Engineer: The target is ribosomal RNA small subunit methyltransferase G from Rhodospirillales, and the binder is a 67-residue minibinder.

Target: MEQILSKEAFADLTDVSRETLDKLSAYVDLLIKWQRRINLVGPNTVADVWRRHLLDSAQLYSHLADPKARLLDLGSGAGFPGLVLSILGAKDVTLIESNQKKCSFLGEVIRQTGCAAQVFKGRIEDFPKKNSAAYVSARALAPLDDLLKWSYPLLAEGGTCLFLKGESFDQELTQSQKRWTMEVQIKPSLADTGKNPEGGSLNGVLLEIRKLSPSDG

Starting binder: MRELETRSVTVDFADGGRQVEAKIAQARRLFPAQRRALEGFIRLVRRLAADGLTSQRYTFSIRRFKR

Here is the predicted structure of the unmutated complex.
């Protein structure tokens, strides 16, 4: 069994302030409480929440060259990665989520942490501000082709996609490059220990996608 | 205080992927601890070269996570 990442180890790895760590801790406490009644995250991930959700999300923060610029988090669910990014200091985060119970959870986290995130309750296709996002983020929401289709009309010129994907990322990228021209940076997730975990595989990657355009003659 | 190493390998398909195997060898030397993600990257760039991709860049890098 892999060693569980403690709150203290997370703080050391990320160098967050005590104030920020307290906010993230309040978020974790709310997540555990609400998880008993609704499926916010995979139940087998809760015991290692600081690695599986918090560190996995926090690694995106260094990709925000401008933390004041608009970030749209698609199908935010329990708020990963977007709500973590807001707590870390991103100033213009919108969490797009269609499920009422999940939106209620997100709102409660925002109230308790005081972060600047906003919730848009609705479908991604219904988000009204097109061509506006410097960053579009998502985690395990949909196949890459769908994420790119939703993201392309939302991105401002020069915008960046930041997607957390699993072990089949290579197959998904092979398929997506048929429809999309893009520049892709692939980084092993910091939540992946680099070890071959007993009983399970932790093969996540962060995809940073820039210069996204349709592949068309 | 913990420090993460920053390393990257880029495959630029502007040359039709001629350097893919050399870049793979470089990546194996640079990323010995990231075996599963690296093998995914290797499968990807080999497949893209075989399909004749000619104009995109794919980079494998260690996340630059500061201490």
């Amino acid at each position: 069994m892999e060693q569980i990442l403690s709150k203290e180890a997370f703080a050391d790895l990320t160098d967050v302030s005590r104030e920020t760590l307290d906010k993230l801790s309040a978020y974790v406490d709310l997540l555990i409480k609400w998880q008993r009644r609704i499926n916010l995250v995979g139940p087998n991930t809760v015991a290692d929440v600081w690695r599986r959700h918090l560190l996995d999300s926090a690694q995106l923060y260094s990709h925000l060259a401008d933390p004041k610029a608009r970030l749209l988090d698609l199908g935010s669910g329990a708020g990963f990665p977007g709500l973590v990014l807001s707590i870390l200091g991103a100033k213009d985060v919108t969490l797009i989520e269609s499920n009422q119970k999940k939106c209620s959870f997100l709102g409660e986290v925002i109230r308790q942490t005081g972060c600047a995130a906003q919730v848009f309750k609705g479908r991604i296709e219904d988000f009204p501000k097109k061509n506006s996002a410097a960053y579009v983020s998502a985690r395990a929401l949909a196949p890459l082709d769908d994420l790119l289709k939703w993201s392309y009309p939302l991105l401002a010129e020069g915008g960046t996609c930041l997607f957390l994907k699993g072990e089949s990322f290579d197959q998904e990228l092979t398929q997506s490059q048929k429809r999309w021209t893009m520049e892709v940076q692939i980084k092993p997730s910091l939540a992946d220990t680099g070890k071959n975990p007993e009983g399970g595989s932790l093969n996540g990657v962060l995809l940073e996608i820039r210069k996204l355009s349709p592949s068309d003659g | 205080m913990r420090e993460l190493e920053t390393r990257s390998v880029t495959v630029d398909f502007a040359d039709g992927g001629r350097q893919v195997e050399a870049k793979i060898a470089q990546a194996r030397r640079l990323f010995p601890a990231q075996r599963r993600a690296l093998e995914g990257f290797i499968r990807l760039v080999r497949r893209l070269a075989a399909d004749g991709l000619t104009s995109q860049r794919y980079t494998f890098s260690i996340r630059r996570f500061k201490r």

Where do they meet?

Analyst: The binder's second strand pairs with a target strand at Val184 and Ile186, while its second helix lies against the target helix bearing Asp170, Leu173 and Gln177. All structures and binding outcomes here are computed predictions, not measurements.

Engineer: With the starting binder as the running best, what does histidine in place of Asp51 do?

Analyst: Computed binding goes down. Neither side chain at this second-helix position keeps steady contact with the target, so the contacts don't explain the drop.

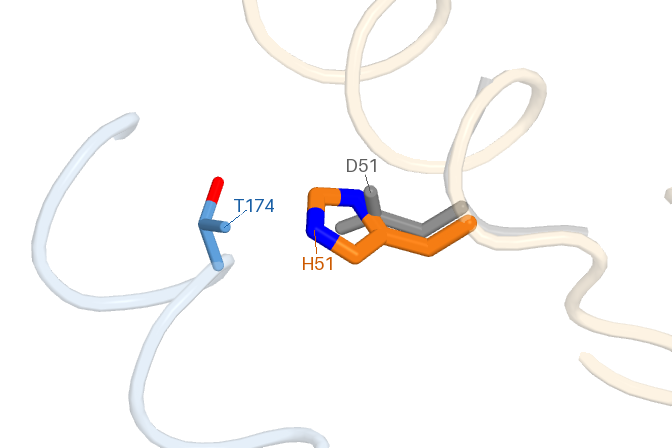
Histidine in place of Asp51 near target Thr174, with the old side chain gray, the new one orange and the target blue. Each close-up shows one of several predicted models, with close polar atoms joined by dashes; some don't hold up in repeat predictions, and the text doesn't count them.

Engineer: What about methionine in place of Gln56, serine in place of Arg57 and methionine in place of Phe65?

Analyst: That variant is inferior by the score. Loop position 56 loses its hydrogen bond to the target's Met182 backbone, and strand position 57 its salt bridge to target Glu183. Phe65 nestles among the target's Leu13, Thr14, Leu55 and Leu190, whereas methionine reaches only Leu190. Poorer filling of that greasy patch may matter, though no mutation is isolated.

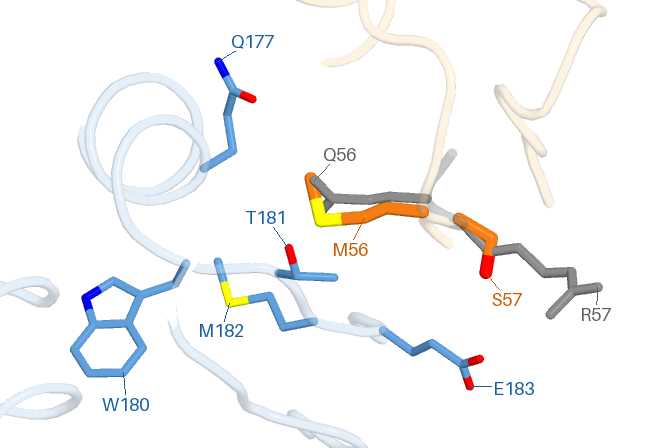
Methionine in place of Gln56 and serine in place of Arg57, with target Gln177, Thr181, Met182 and Glu183.

Engineer: And glutamine in place of Arg47?

Analyst: Computed binding is about unchanged, so arginine stays. Both side chains rest against the target's Thr174, suggesting that this helix contact needs no positive charge.

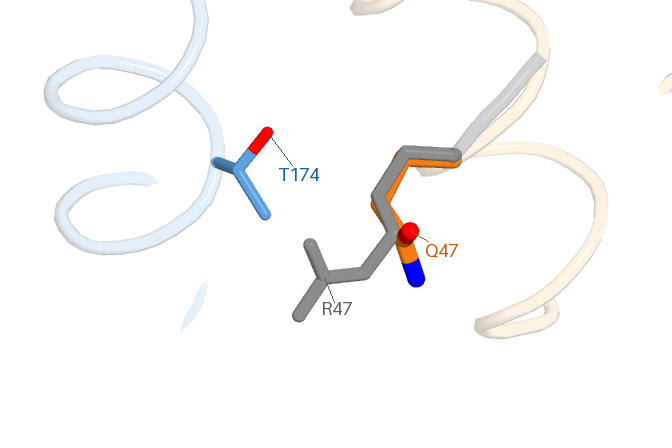
Glutamine in place of Arg47, beside target Thr174.

Engineer: Next is leucine in place of Phe41, tyrosine in place of Leu44 and asparagine in place of Arg57.

Analyst: The combination is predicted to diminish binding, and the binder shifts. In its helix, position 41 leaves the target's Ile186, while position 44 trades target Leu173 for Ile186. Asn57 holds no steady contact, losing even the backbone pairing with target Val184. The bulkier tyrosine may displace the helix, but any of the three could contribute.

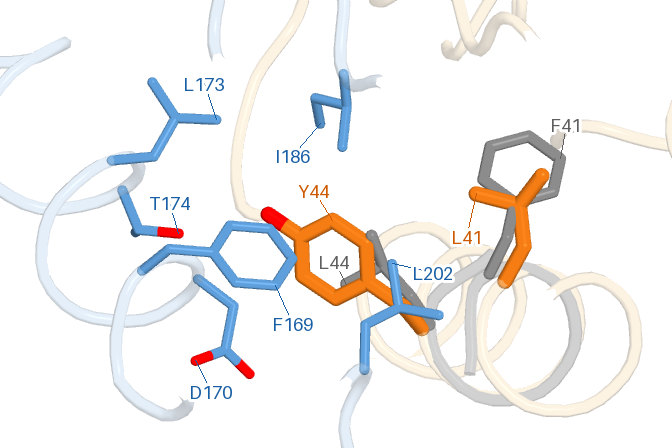
Tyrosine in place of Leu44 and leucine in place of Phe41, with the old binder overlaid on the new pose near target Asp170, Leu173 and Ile186.

Engineer: How about valine in place of Leu4, glutamate in place of Leu44 and leucine in place of Arg57?

Analyst: Computed binding goes down sharply. Glu44 hydrogen-bonds to the target's Thr174, but brings a negative charge where leucine lay against target Leu173 and the acidic Asp170, a plausible cost. Leu57 keeps the backbone pairing without the salt bridge, and position 4 has no lasting contact either way.

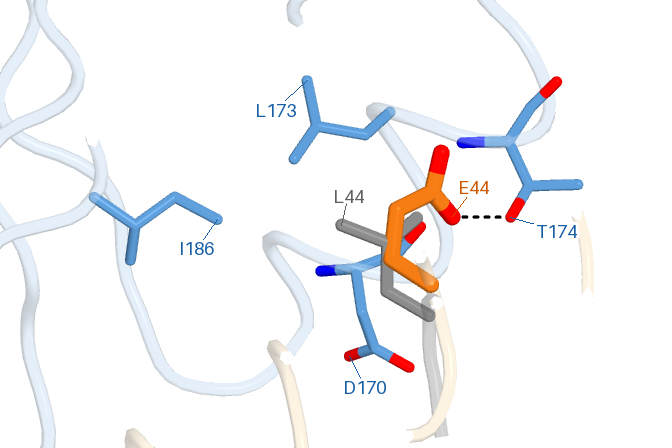
Glutamate in place of Leu44, among target Asp170, Leu173, Thr174 and Ile186.

Engineer: What happens with glutamate in place of Arg2, tyrosine in place of Gly40 and isoleucine in place of Phe65?

Analyst: This variant is far inferior by the score. Tyr40 reaches from the helix to the target's Glu167, Phe169 and Asp170, where glycine made little contact. However, Ile65 loses the hydrophobic patch altogether, and loop position 2 stops grazing target Asp12 and Leu13. The vacated patch is again a suspect, though crowding at position 40 is also possible.

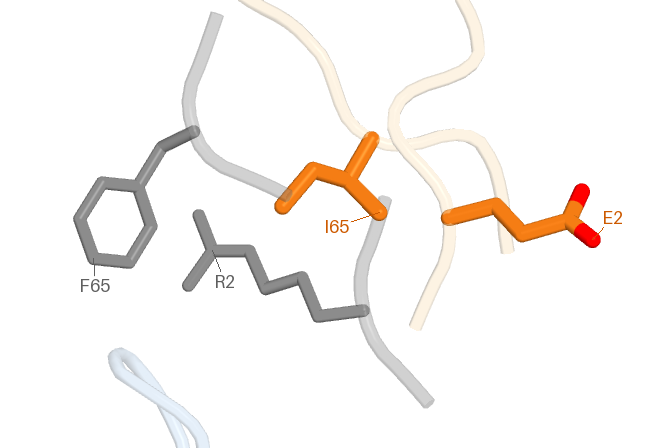
Isoleucine in place of Phe65 and glutamate in place of Arg2, with the old binder overlaid on the new pose.

Engineer: Then tyrosine in place of Arg36, lysine in place of Leu48 and tyrosine in place of Arg64?

Analyst: They are predicted to diminish binding greatly, and the binder cannot be placed reliably. In the running best, helix residue Arg36 hydrogen-bonds to target Asn203, Leu48 leans on target Gln177, and strand residue Arg64 has no steady partner. Without a trustworthy structure, the cause remains open.

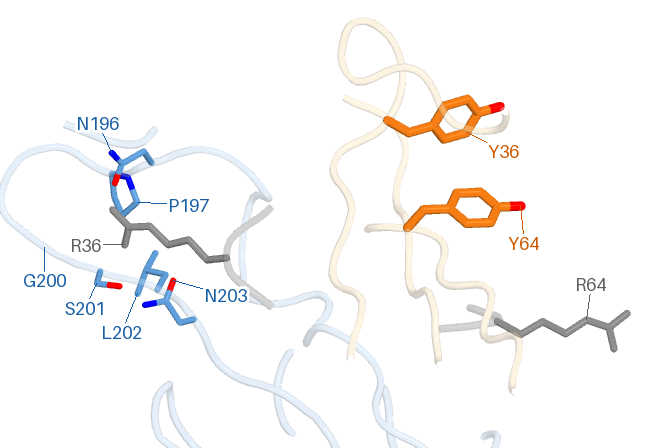
Tyrosine in place of both Arg36 and Arg64, overlaid on the earlier pose near target Asn196, Leu202 and Asn203.

Engineer: What does tryptophan in place of Arg57 do?

Analyst: Computed binding goes down. The ring lies against the target's Glu183, but both the salt bridge and the backbone hydrogen bond to target Val184 disappear. So large a side chain probably disturbs the strand pairing.

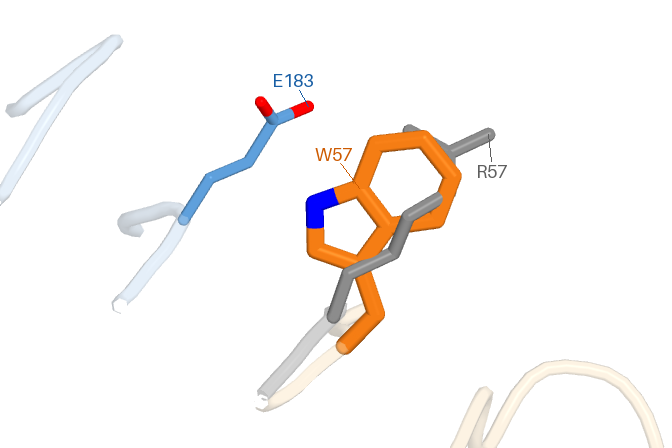
Tryptophan in place of Arg57, beside target Glu183.

Engineer: And histidine in place of Leu53, leucine in place of Gln56 and aspartate in place of Thr59?

Analyst: By the score, that is far inferior. Loop position 53 still only brushes target Gln177, while Leu56 gives up the hydrogen bond to target Met182. Asp59 keeps the backbone pairing and adds a hydrogen bond to target Gln185, yet aspartate generally suits strands less well than threonine. That or the lost loop bond could contribute.

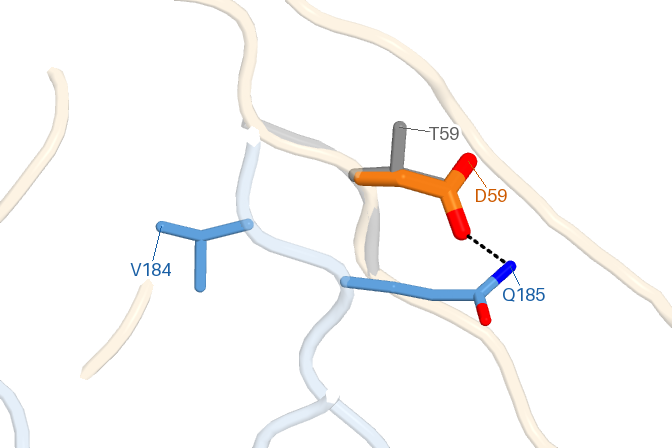
Aspartate in place of Thr59, with target Val184 and Gln185.

Engineer: How does lysine in place of Arg63 fare?

Analyst: It is about level by the score and isn't carried forward. From the second strand, arginine hydrogen-bonds to the target's Gln59 backbone and Ser62, while lysine only skims the surface. Those bonds seem to add little overall, and either residue puts a positive charge near the target's Lys187.

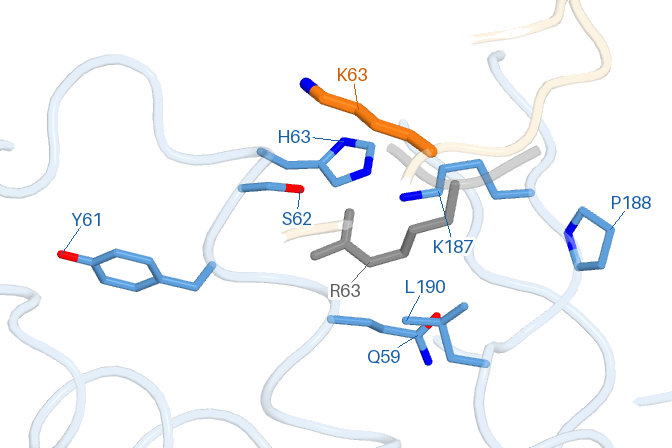
Lysine in place of Arg63, near target Gln59, Ser62, Lys187 and Leu190.

Engineer: What about phenylalanine in place of Leu4, leucine in place of Phe41 and leucine in place of Arg63?

Analyst: Computed binding goes down steeply, with no dependable arrangement of the complex. The mutations enlarge a first-strand residue, remove the ring resting on target Ile186 and take away a polar side chain beside target Ser62. With no new contacts to read, the blame cannot be assigned.

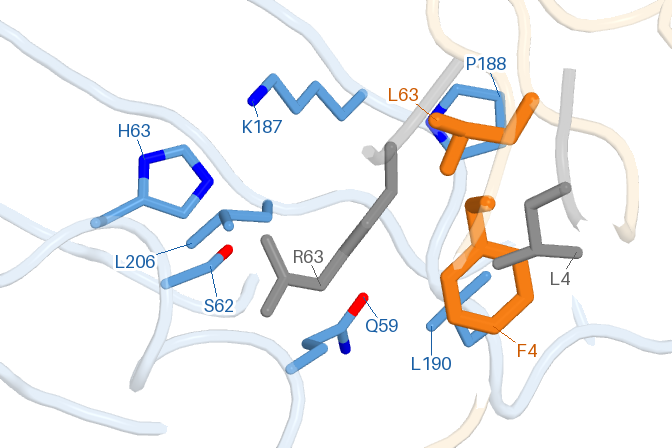
Leucine in place of Arg63 and phenylalanine in place of Leu4, overlaid on the earlier pose near target Gln59, Ser62 and Lys187.

Engineer: And valine in place of Leu4 by itself?

Analyst: Computed binding holds about steady, and leucine stays. Neither residue consistently meets the target. This suggests that the earlier drop involving Val4 came from its companions, Glu44 or Leu57.

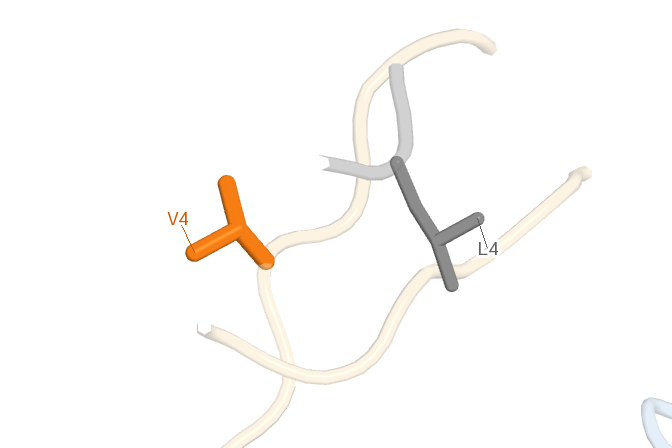
Valine in place of Leu4, with the old binder overlaid on the new pose.

Engineer: Next is valine in place of Phe41, asparagine in place of Arg43 and serine in place of Leu53.

Analyst: The variant roughly ties by the score, so the running best stands. Val41 keeps contact with the target's Ile186 and adds Phe169. Asn43 loses the helix's salt bridge to target Asp170, and Ser53 drops a faint contact with target Gln177. The ring and the bridge look dispensable, although new contacts from the binder's Met1 and Arg2 may compensate.

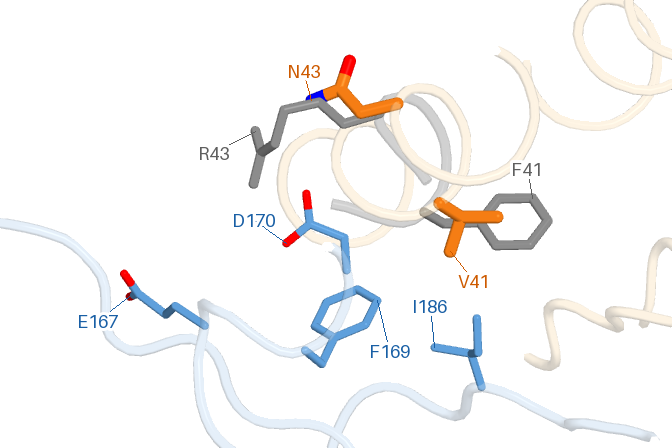
Valine in place of Phe41 and asparagine in place of Arg43, with target Glu167, Phe169, Asp170 and Ile186.

Engineer: What does valine in place of Arg57 do?

Analyst: It is predicted to boost binding greatly, and this variant becomes the running best. The salt bridge to target Glu183 goes, but so does a like charge near target Lys211, and the backbone bond to target Val184 survives. Elsewhere, the binder's Arg2 gains hydrogen bonds to the target backbone at Asp12 and Leu13.

Charge relief alone seems insufficient, since tryptophan removes the charge too. More likely, valine's compact, beta-branched shape favors the paired strand. Serine, asparagine and leucine lack that shape, though each appears only alongside other mutations.

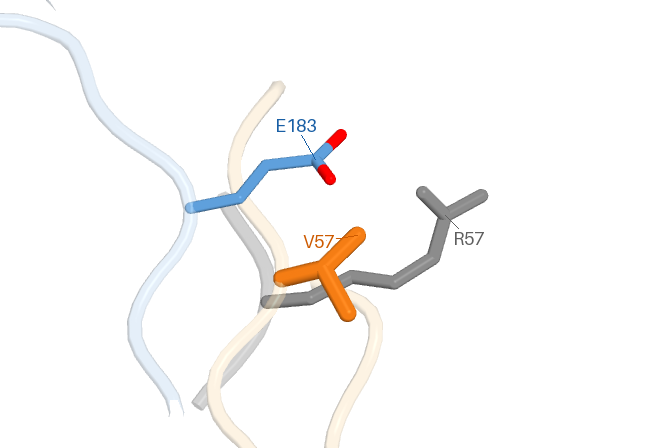
Valine in place of Arg57, beside target Glu183.

Engineer: On that background, what about threonine in place of Arg47, threonine in place of Leu48 and aspartate in place of Arg63?

Analyst: Computed binding goes up, and all three join Val57 in the running best. Asp63 exchanges arginine's hydrogen bonds to the target's Gln59, His63 and Pro188 for a salt bridge with its Lys187. Thr48 adds a hydrogen bond to target Gln177 that leucine's side chain cannot make, while Thr47 hardly reaches target Thr174. The charge match and the new hydrogen bond are both plausible causes, but neither is isolated.

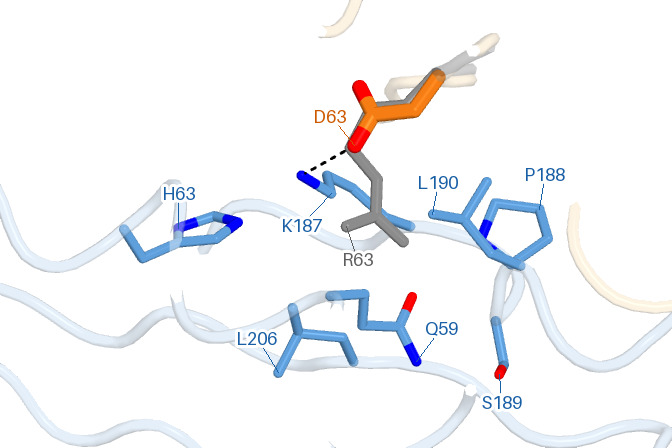
Aspartate in place of Arg63, near target Gln59, His63, Lys187 and Pro188.

Engineer: And lysine in place of Arg35?

Analyst: Predicted binding is essentially the same, so arginine stays. This loop residue only grazes the target's Pro188, and lysine makes no steady contact, so little seems to be at stake.

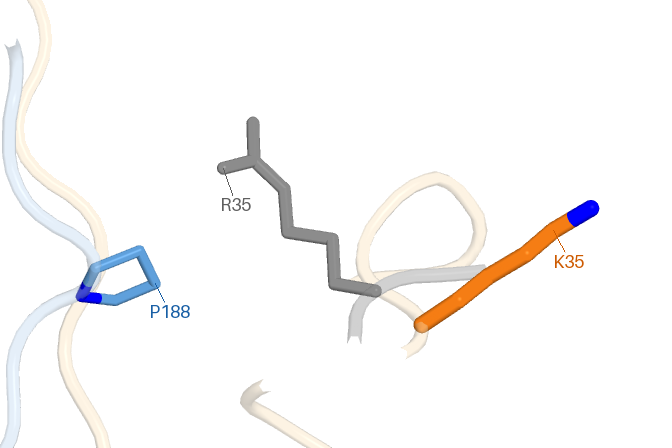
Lysine in place of Arg35, near target Pro188.

Engineer: Which design is best overall?

Analyst: The one with threonine in place of both Arg47 and Leu48, valine in place of Arg57 and aspartate in place of Arg63. It is far superior to the start by the score, and its interface is predicted with confidence.

Its sequence: MRELETRSVTVDFADGGRQVEAKIAQARRLFPAQRRALEGFIRLVRTTAADGLTSQVYTFSIDRFKR

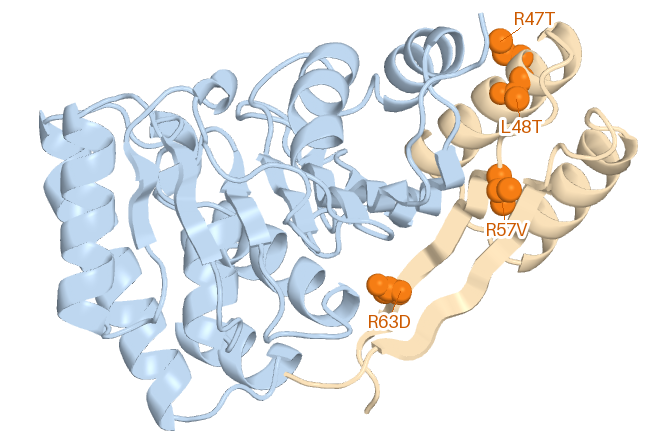
The whole final complex, with the target pale blue, the binder pale orange and the side chains that differ from the start as orange spheres.

Engineer: So what does this target want from a binder?

Analyst: The predictions favor a well-paired strand, with the binder's Val57, Thr59 and Ser61 bonding to the target backbone at Met182, Val184 and Ile186. The clearest preference is for compact, beta-branched valine at position 57. Further along, they favor keeping the aromatic Phe65 against the target's leucine-rich patch, and probably an acidic residue at 63 facing target Lys187.

On the binder's helix, they favor hydrophobic side chains at 41 and 44, against target Ile186 and Leu173, and probably a small hydrogen-bonding residue at 48 for target Gln177. In the loop, Gln56 supplies hydrogen bonds to the target backbone.

They disfavor tryptophan at binder position 57 and histidine at 51. Less certainly, because the evidence comes from combined mutations, they also argue against leucine at 41, glutamate or tyrosine at 44, aspartate at 59, and replacing Gln56 or Phe65.